A threonine flanked by leucine and proline sits in a loop of the protein-export protein SecB from Chromatiales, at a site that also includes a strand and a helix. A 63-residue minibinder pairs its third strand with that loop and its fifth with the target strand. All structures and binding outcomes described here are computed rather than measured.

Target sequence: MAEQNGAPANEDASPSLHLAKVYIKDASFEAPNVPEIFEENTPAKIEVRLNLSHKEIKDTIHEVMLQITTTSNIEDQTVFLAEVQQAGLFVITGMDPNQLQNVLNVYCPTALFAYAREALGSLIAKGGFPQVLLTPVNFEMMYQQTLQKKQEAAAVEAQDS

Starting binder: QFEVEEVEVDEDDRYVELRFRSPHEPLKLSLYFPVPRPGYRYRAVLSIDDGSLTIIVTPEKIR

Predicted structure:
């Protein structure tokens, strides 16, 4: 029985993460053509946009924010415009810079997504419109795309001779 | 940015599912919409750019 000592290493020194507060920084809903638009039979063009940002507030305290915007239009006529800025304060300790950036860009927005979707859905429902539901976003993939684009941009500048 | 378009219309009475796939690896992202009026279908484009994701869904009339 040649087992490694399988006891968890560094459990007492492990990284720590906790979501201290969940809040909306901004929320808006506009439907300038109600009630007449409710009788419109032409289906609308929909645009959904999601933006992630984060900033350090104090030593271990970070604000992570998901902004989700949904616009609905029939030709030039606005059906509705809805936006939510969903934020959370995360207390993060015991992480090196690479771990910290990964948590801020992947774990934290993943934790906030359901709150953001619920808040946006509530606004649209209160406007009298049917739901538009987005499945959970792969924030890991989004983060890797961003890193790759930064690497490519840096390589282009370094080749400038 | 990449253009991903794969649209699957589900005949559920309430919603259609629009599925998106990337050219390199499957991106499993879906957007659920209310069923359109008969005679329409949806065309969708997904783009990912520096910390943002944008989906544009455009209805198209069919015969």
């Amino acid at each position: 029985m040649a087992e490694q000592n399988g006891a968890p290493a560094n459990e007492d020194a492990s990284p720590s993460l906790h979501l201290a507060k969940v809040y909306i920084k901004d929320a808006s809903f506009e439907a300038p053509n109600v009630p007449e638009i409710f009788e419109e039979n032409t289906p609308a063009k929909i645009e959904v946009r999601l933006n992630l940002s984060h900033k350090e507030i104090k030593d271990t305290i970070h604000e992570v924010m998901l902004q989700i915007t949904t616009t609905s239009n029939i030709e030039d006529q606005t059906v509705f415009l809805a936006e939510v800025q969903q934020a959370g304060l995360f207390v993060i300790t015991g992480m090196d810079p690479n771990q910290l950036q990964n948590v801020l860009n992947v774990y934290c927005p993943t934790a906030l997504f359901a709150y953001a979707r619920e808040a946006l859905g509530s606004l649209i429902a209160k406007g009298g419109f049917p739901q538009v539901l987005l499945t959970p976003v792969n924030f890991e993939m989004m983060y890797q795309q961003t890193l790759q684009k930064k690497q490519e941009a840096a390589a282009v500048e370094a080749q400038d001779s | 940015q990449f253009e991903v378009e794969e649209v699957e219309v589900d005949e559920d009475d309430r919603y259609v599912e629009l599925r998106f796939r990337s050219p390199h690896e499957p991106l499993k992202l879906s957007l659920y919409f209310p069923v359109p009026r008969p005679g329409y279908r949806y065309r969708a484009v997904l783009s990912i750019d520096d910390g943002s994701l944008t989906i544009i869904v455009t209805p198209e009339k069919i015969r």

Mutations are always in the binder, and each variant is compared with its parent, the best design so far.

The first variant, F33→A/P59→M, replaces a ring resting on target I46 and V132 and a proline lying against target P43, A44 and K45. Computed binding goes down sharply. Alanine only grazes target Q131 and methionine retains just P43, so lost nonpolar contact at either position may be responsible.

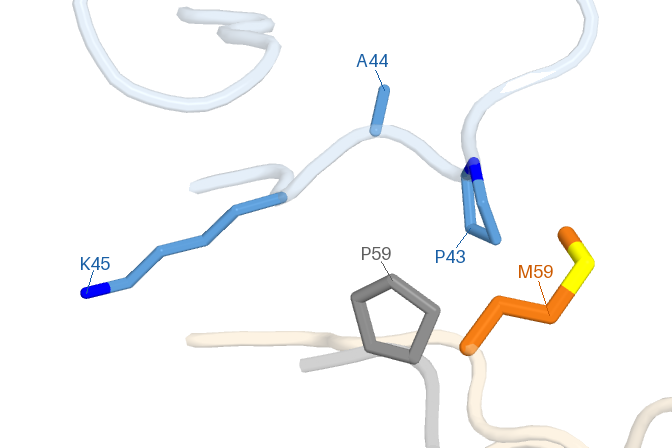
P59→M beside target P43, A44 and K45, with the old side chain gray, the new one orange and target residues blue. Only one of the repeated predictions is pictured each time, with dashes for its possible hydrogen bonds; some don't hold up in repeat predictions, and the text doesn't count them.

Y32→A/V57→A shortens residues that form backbone hydrogen bonds with target L133 and I46, respectively; the tyrosine also touches target T135. Predicted binding is essentially unchanged. Both bonds persist and binder Y42 gains one to target A44, suggesting that neither original side chain is essential.

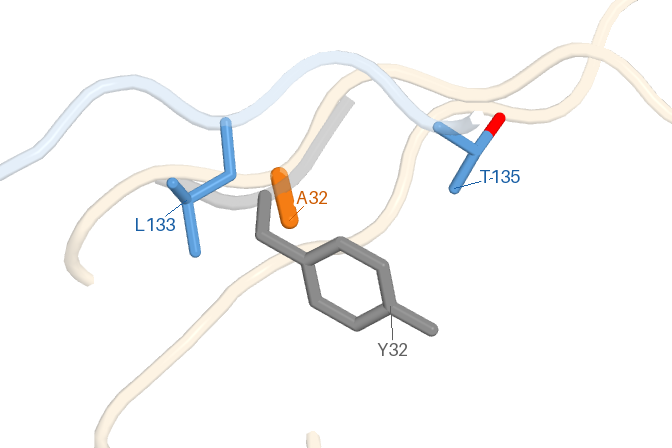
Y32→A with target L133 and T135.

In L53→Y/I55→K, the original residues pair with the backbone of target L50 and V48, and the leucine also meets target M142. The variant is far less likely to bind, by the model, and no reliable arrangement of the complex emerges. Added bulk or charge plausibly disrupts this hydrophobic stretch.

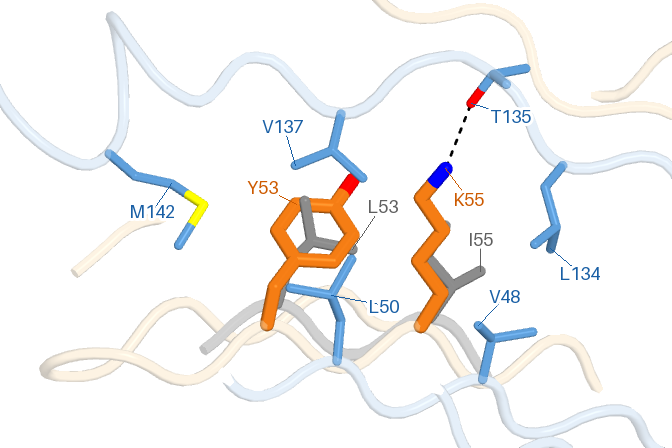
L53→Y/I55→K among target V48, L50, L134 and M142.

L31→I/I55→Q alters a leucine nestled against target V48, V132 and L134, along with V48's backbone partner. It is predicted to impair binding. Glutamine keeps the pairing, but isoleucine merely brushes target T135, and binder L29 and S30 lose contacts with the target loop, which apparently loosens.

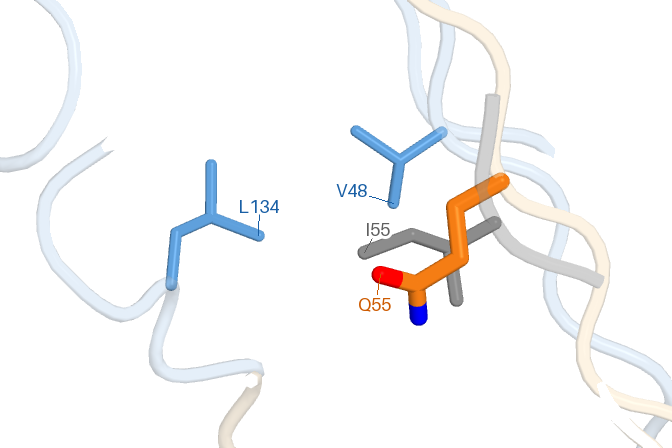
I55→Q near target V48 and L134.

S52→D replaces a serine in faint contact with target R49, L50, N51 and M142. Computed binding holds level. Aspartate hydrogen-bonds to target N51, a gain perhaps offset as binder I48 and G51 lose their bonds to target K149 and L52.

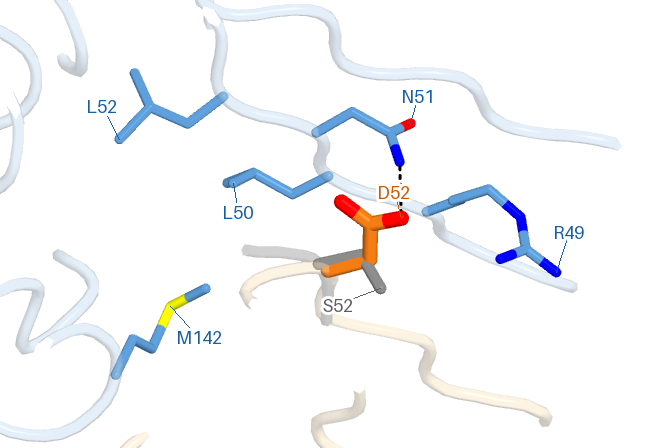
S52→D alongside target R49, L50, N51, L52 and M142.

L31→K/Y32→L exchanges the leucine touching target V48, V132 and L134 and the tyrosine paired with target L133. The combination is computed to be unfavorable. Both new residues reach L133, lysine only faintly, but backbone pairing with target L133 and T135 is lost. A charge probably suits this nonpolar patch poorly, although neither mutation is tested alone.

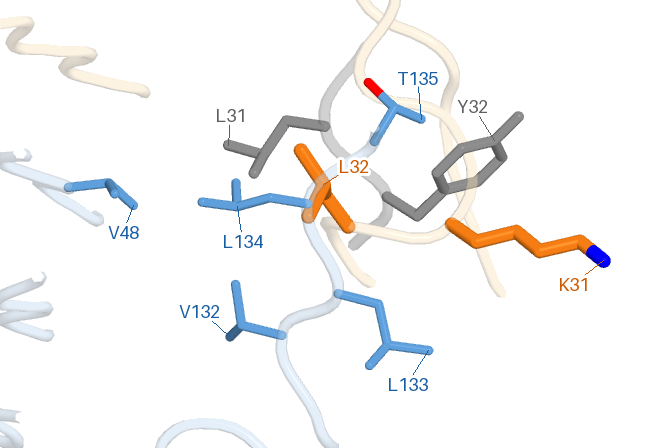
L31→K/Y32→L facing target V48 and V132 through T135.

L29→M/L31→I changes two leucines, the first against target L134 and V137, the second against target V48, V132 and L134. Expected affinity stays about the same. Methionine keeps both partners and isoleucine all but V48, suggesting some tolerance for similarly sized hydrophobic residues. This also casts suspicion on glutamine in L31→I/I55→Q.

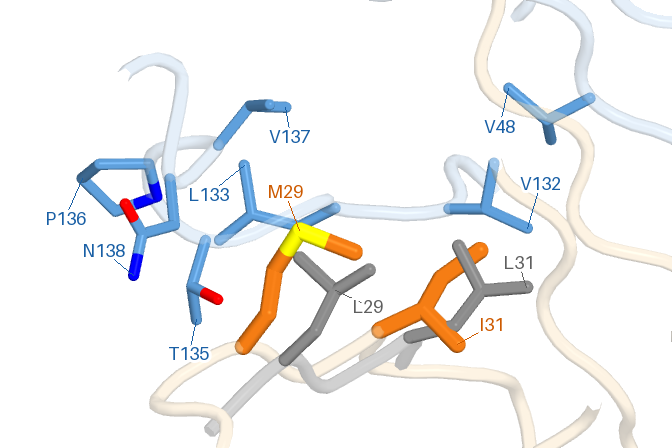
L29→M/L31→I with target V48, V132 and V137.

G51→L adds a side chain to a loop residue whose backbone bonds to target L52. The mutation is computed to be neutral. Leucine keeps that bond and touches target L52, N105, Y143 and T146; the contacts do not explain why this brings no benefit.

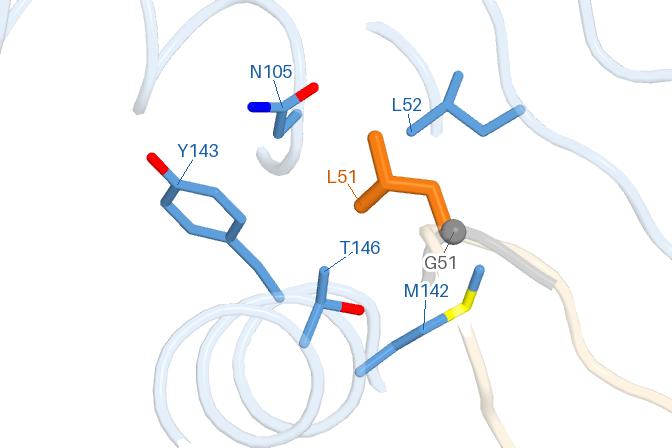
G51→L amid target L52, N105, Y143 and T146.

Q1→E/D49→N modifies two residues that scarcely reach target K149. Predicted binding hardly moves. Glutamate finds no lasting partner and asparagine remains marginal, as might be expected of peripheral positions.

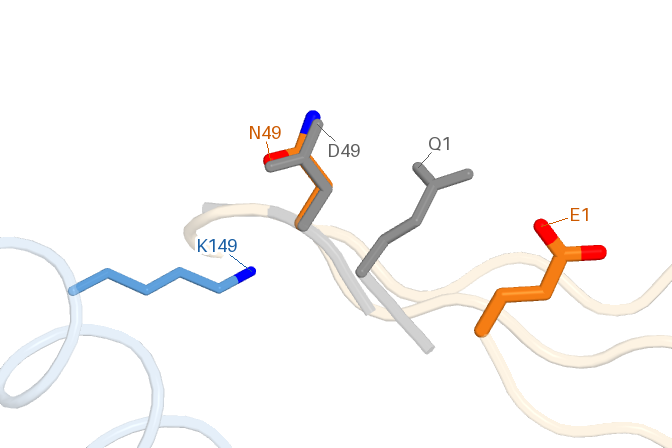
Q1→E/D49→N and target K149.

L53→A trims the residue that pairs with target L50 and leans on target M142. This is expected to reduce affinity. Alanine retains both contacts, but binder L29 parts from target L134, and a methyl group probably fills the hydrophobic space less well.

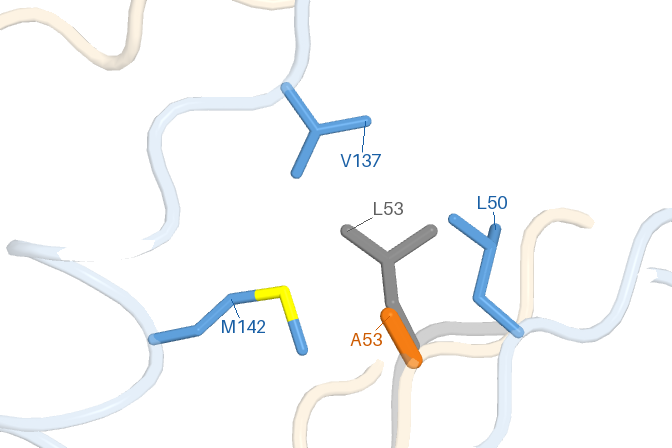
L53→A beside target L50, V137 and M142.

Y32→I/V57→A revisits the backbone partners of target L133 and I46, removing the ring that touches target T135. Computed binding goes up, and this variant becomes the parent. Both pairings remain, isoleucine now rests against L133, and binder Y42 bonds to target A44. The neutral Y32→A/V57→A variant differs only at position 32, so isoleucine makes the difference, probably through hydrophobic contact and its preference for strands.

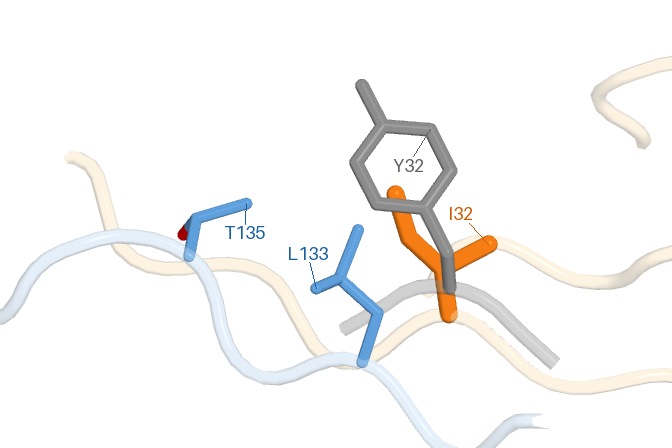
Y32→I with target L133 and T135.

On this parent, S30→A/I55→L changes a serine hydrogen-bonded to target T135 and the isoleucine paired with target V48. By the model, the variant is less likely to bind. The backbone bonds survive and leucine adds contact with target V48 and L134, so the contacts leave the decline unexplained.

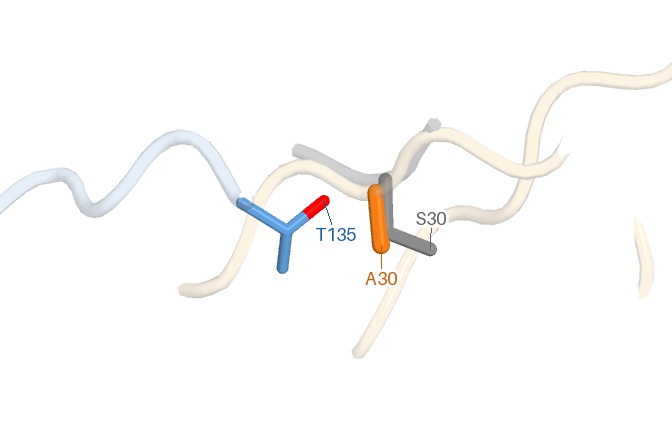
S30→A next to target T135.

Y42→L removes a ring that lies against target P43 and hydrogen-bonds to the backbone of target A44. It is computed to be unfavorable. Leucine makes no stable target contact, and binder I32 and P36 lose touch with target L133 and P43. Tyrosine's reach and hydroxyl likely help secure this edge.

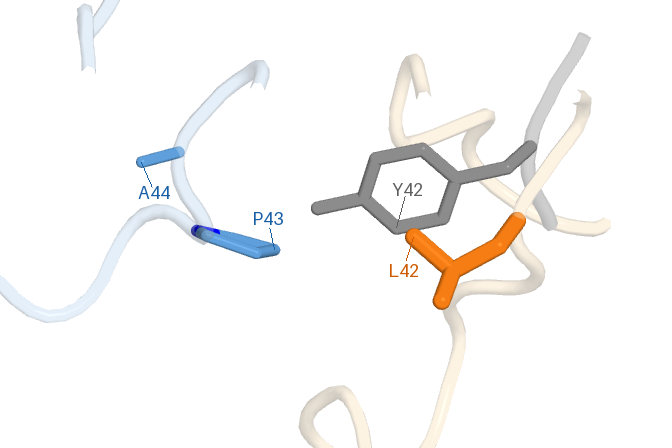
Y42→L near target P43 and A44.

S30→L enlarges the serine that touches and hydrogen-bonds to target T135. It is predicted to impair binding severely. Leucine shows the same contacts, which therefore offer no explanation; a preference for a small polar residue is possible and would also fit S30→A/I55→L.

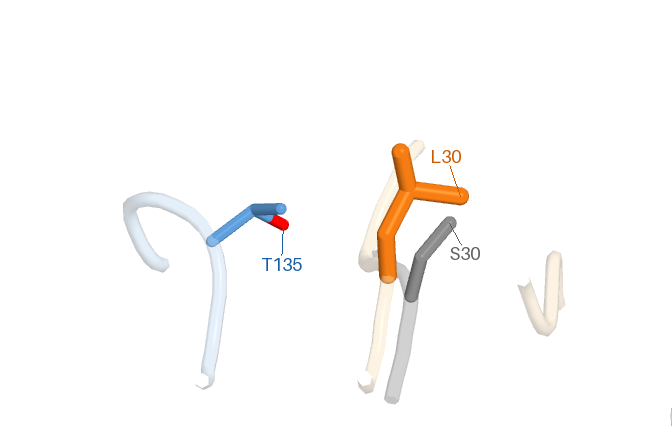
S30→L next to target T135.

I48→K/A57→H replaces an isoleucine that in this parent sits against target M141 and M142, and the alanine paired with target I46. Computed binding goes down steeply, with no dependable placement of the binder. Charge beside the methionines, bulk at position 57, or both could be the cause.

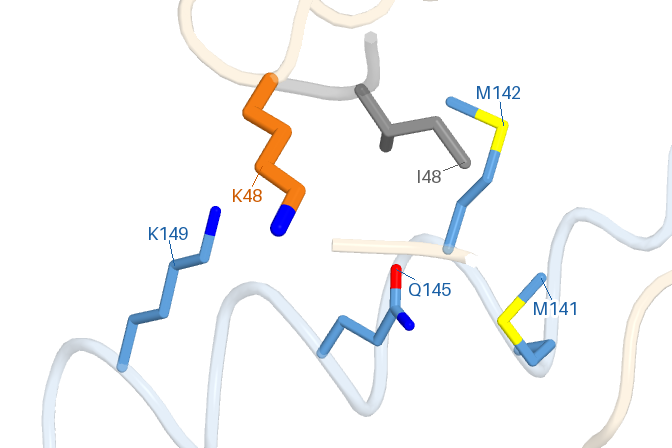
I48→K, overlaid on the parent's pose, with target M141, M142, Q145 and K149.

P34→R substitutes the proline that meets target P130. It is expected to enhance affinity and is carried forward into a new parent. Arginine touches the same residue and shows no salt bridge, so the reason is unclear, though release from proline's backbone constraint may help.

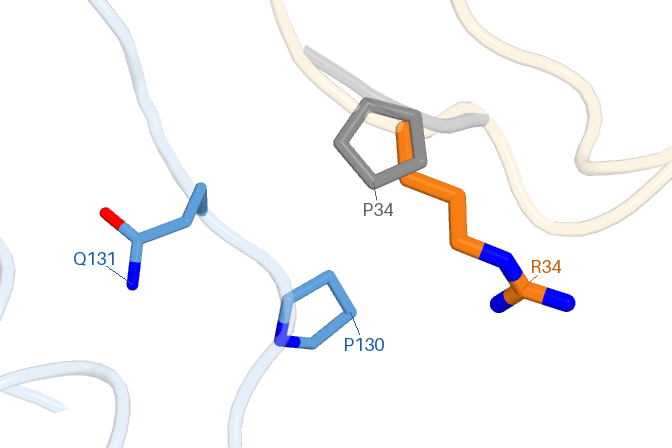
P34→R beside target P130 and Q131.

I56→V shortens a side chain lying against target E47. Predicted binding is about the same, and the parent is retained. Valine preserves the contact, so the extra carbon seems dispensable.

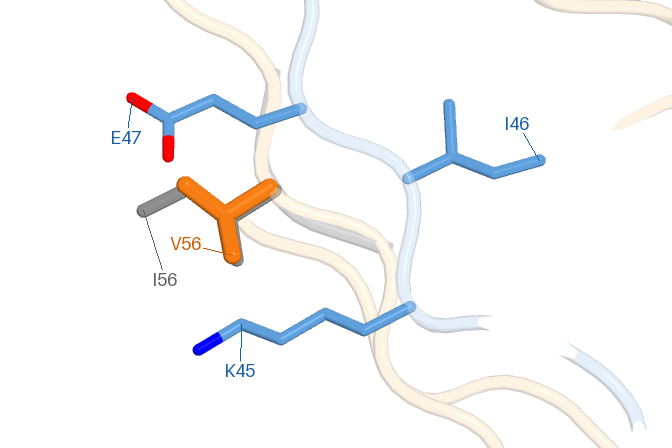
I56→V along target K45, I46 and E47.

A57→Y puts a large ring on the backbone partner of target I46. The change is computed to be strongly unfavorable. Tyrosine keeps the bond and presses against I46, but binder L31, F33 and V35 lose contact with target V48, V132 and P43, respectively. The ring probably wedges the surfaces apart, whereas alanine and valine fit.

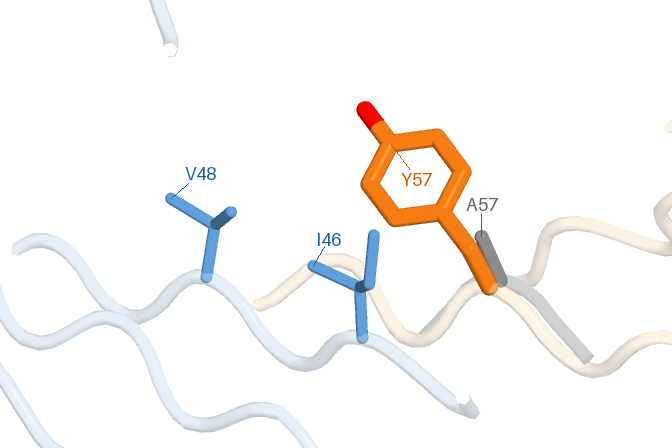
A57→Y with target I46 and V48.

The best design overall carries Y32→I/P34→R/V57→A. Its interface is confidently modelled, and it is predicted to bind far better than the starting design.

Final binder: QFEVEEVEVDEDDRYVELRFRSPHEPLKLSLIFRVPRPGYRYRAVLSIDDGSLTIIATPEKIR

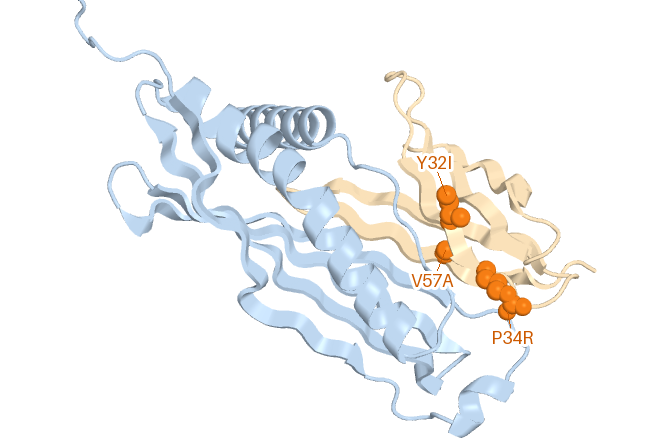
The final complex, with the target pale blue, the binder pale orange and side chains that differ from the start as orange spheres.

The predictions favor a binder that pairs backbones along two edges: binder positions 51, 53, 55 and 57 with target L52, L50, V48 and I46, and positions 30 and 32 with target T135 and L133. Hydrophobic binder residues L29, L31, F33, I48 and L53 cover target I46, V48, V132, L134, V137 and M142. Elsewhere on the binder, the predictions favor serine at 30, isoleucine at 32, arginine over proline at 34, tyrosine at 42 and a small residue at 57. Isoleucine is the safest choice at 55, although it is never changed alone, while positions 1, 49, 51, 52 and 56 tolerate the mutations tried without gain. The changes to avoid are bulk at 30 or 57, shortening L53 or Y42 and, on the less direct evidence of paired mutations, charged or polar side chains at 31, 48 and 55.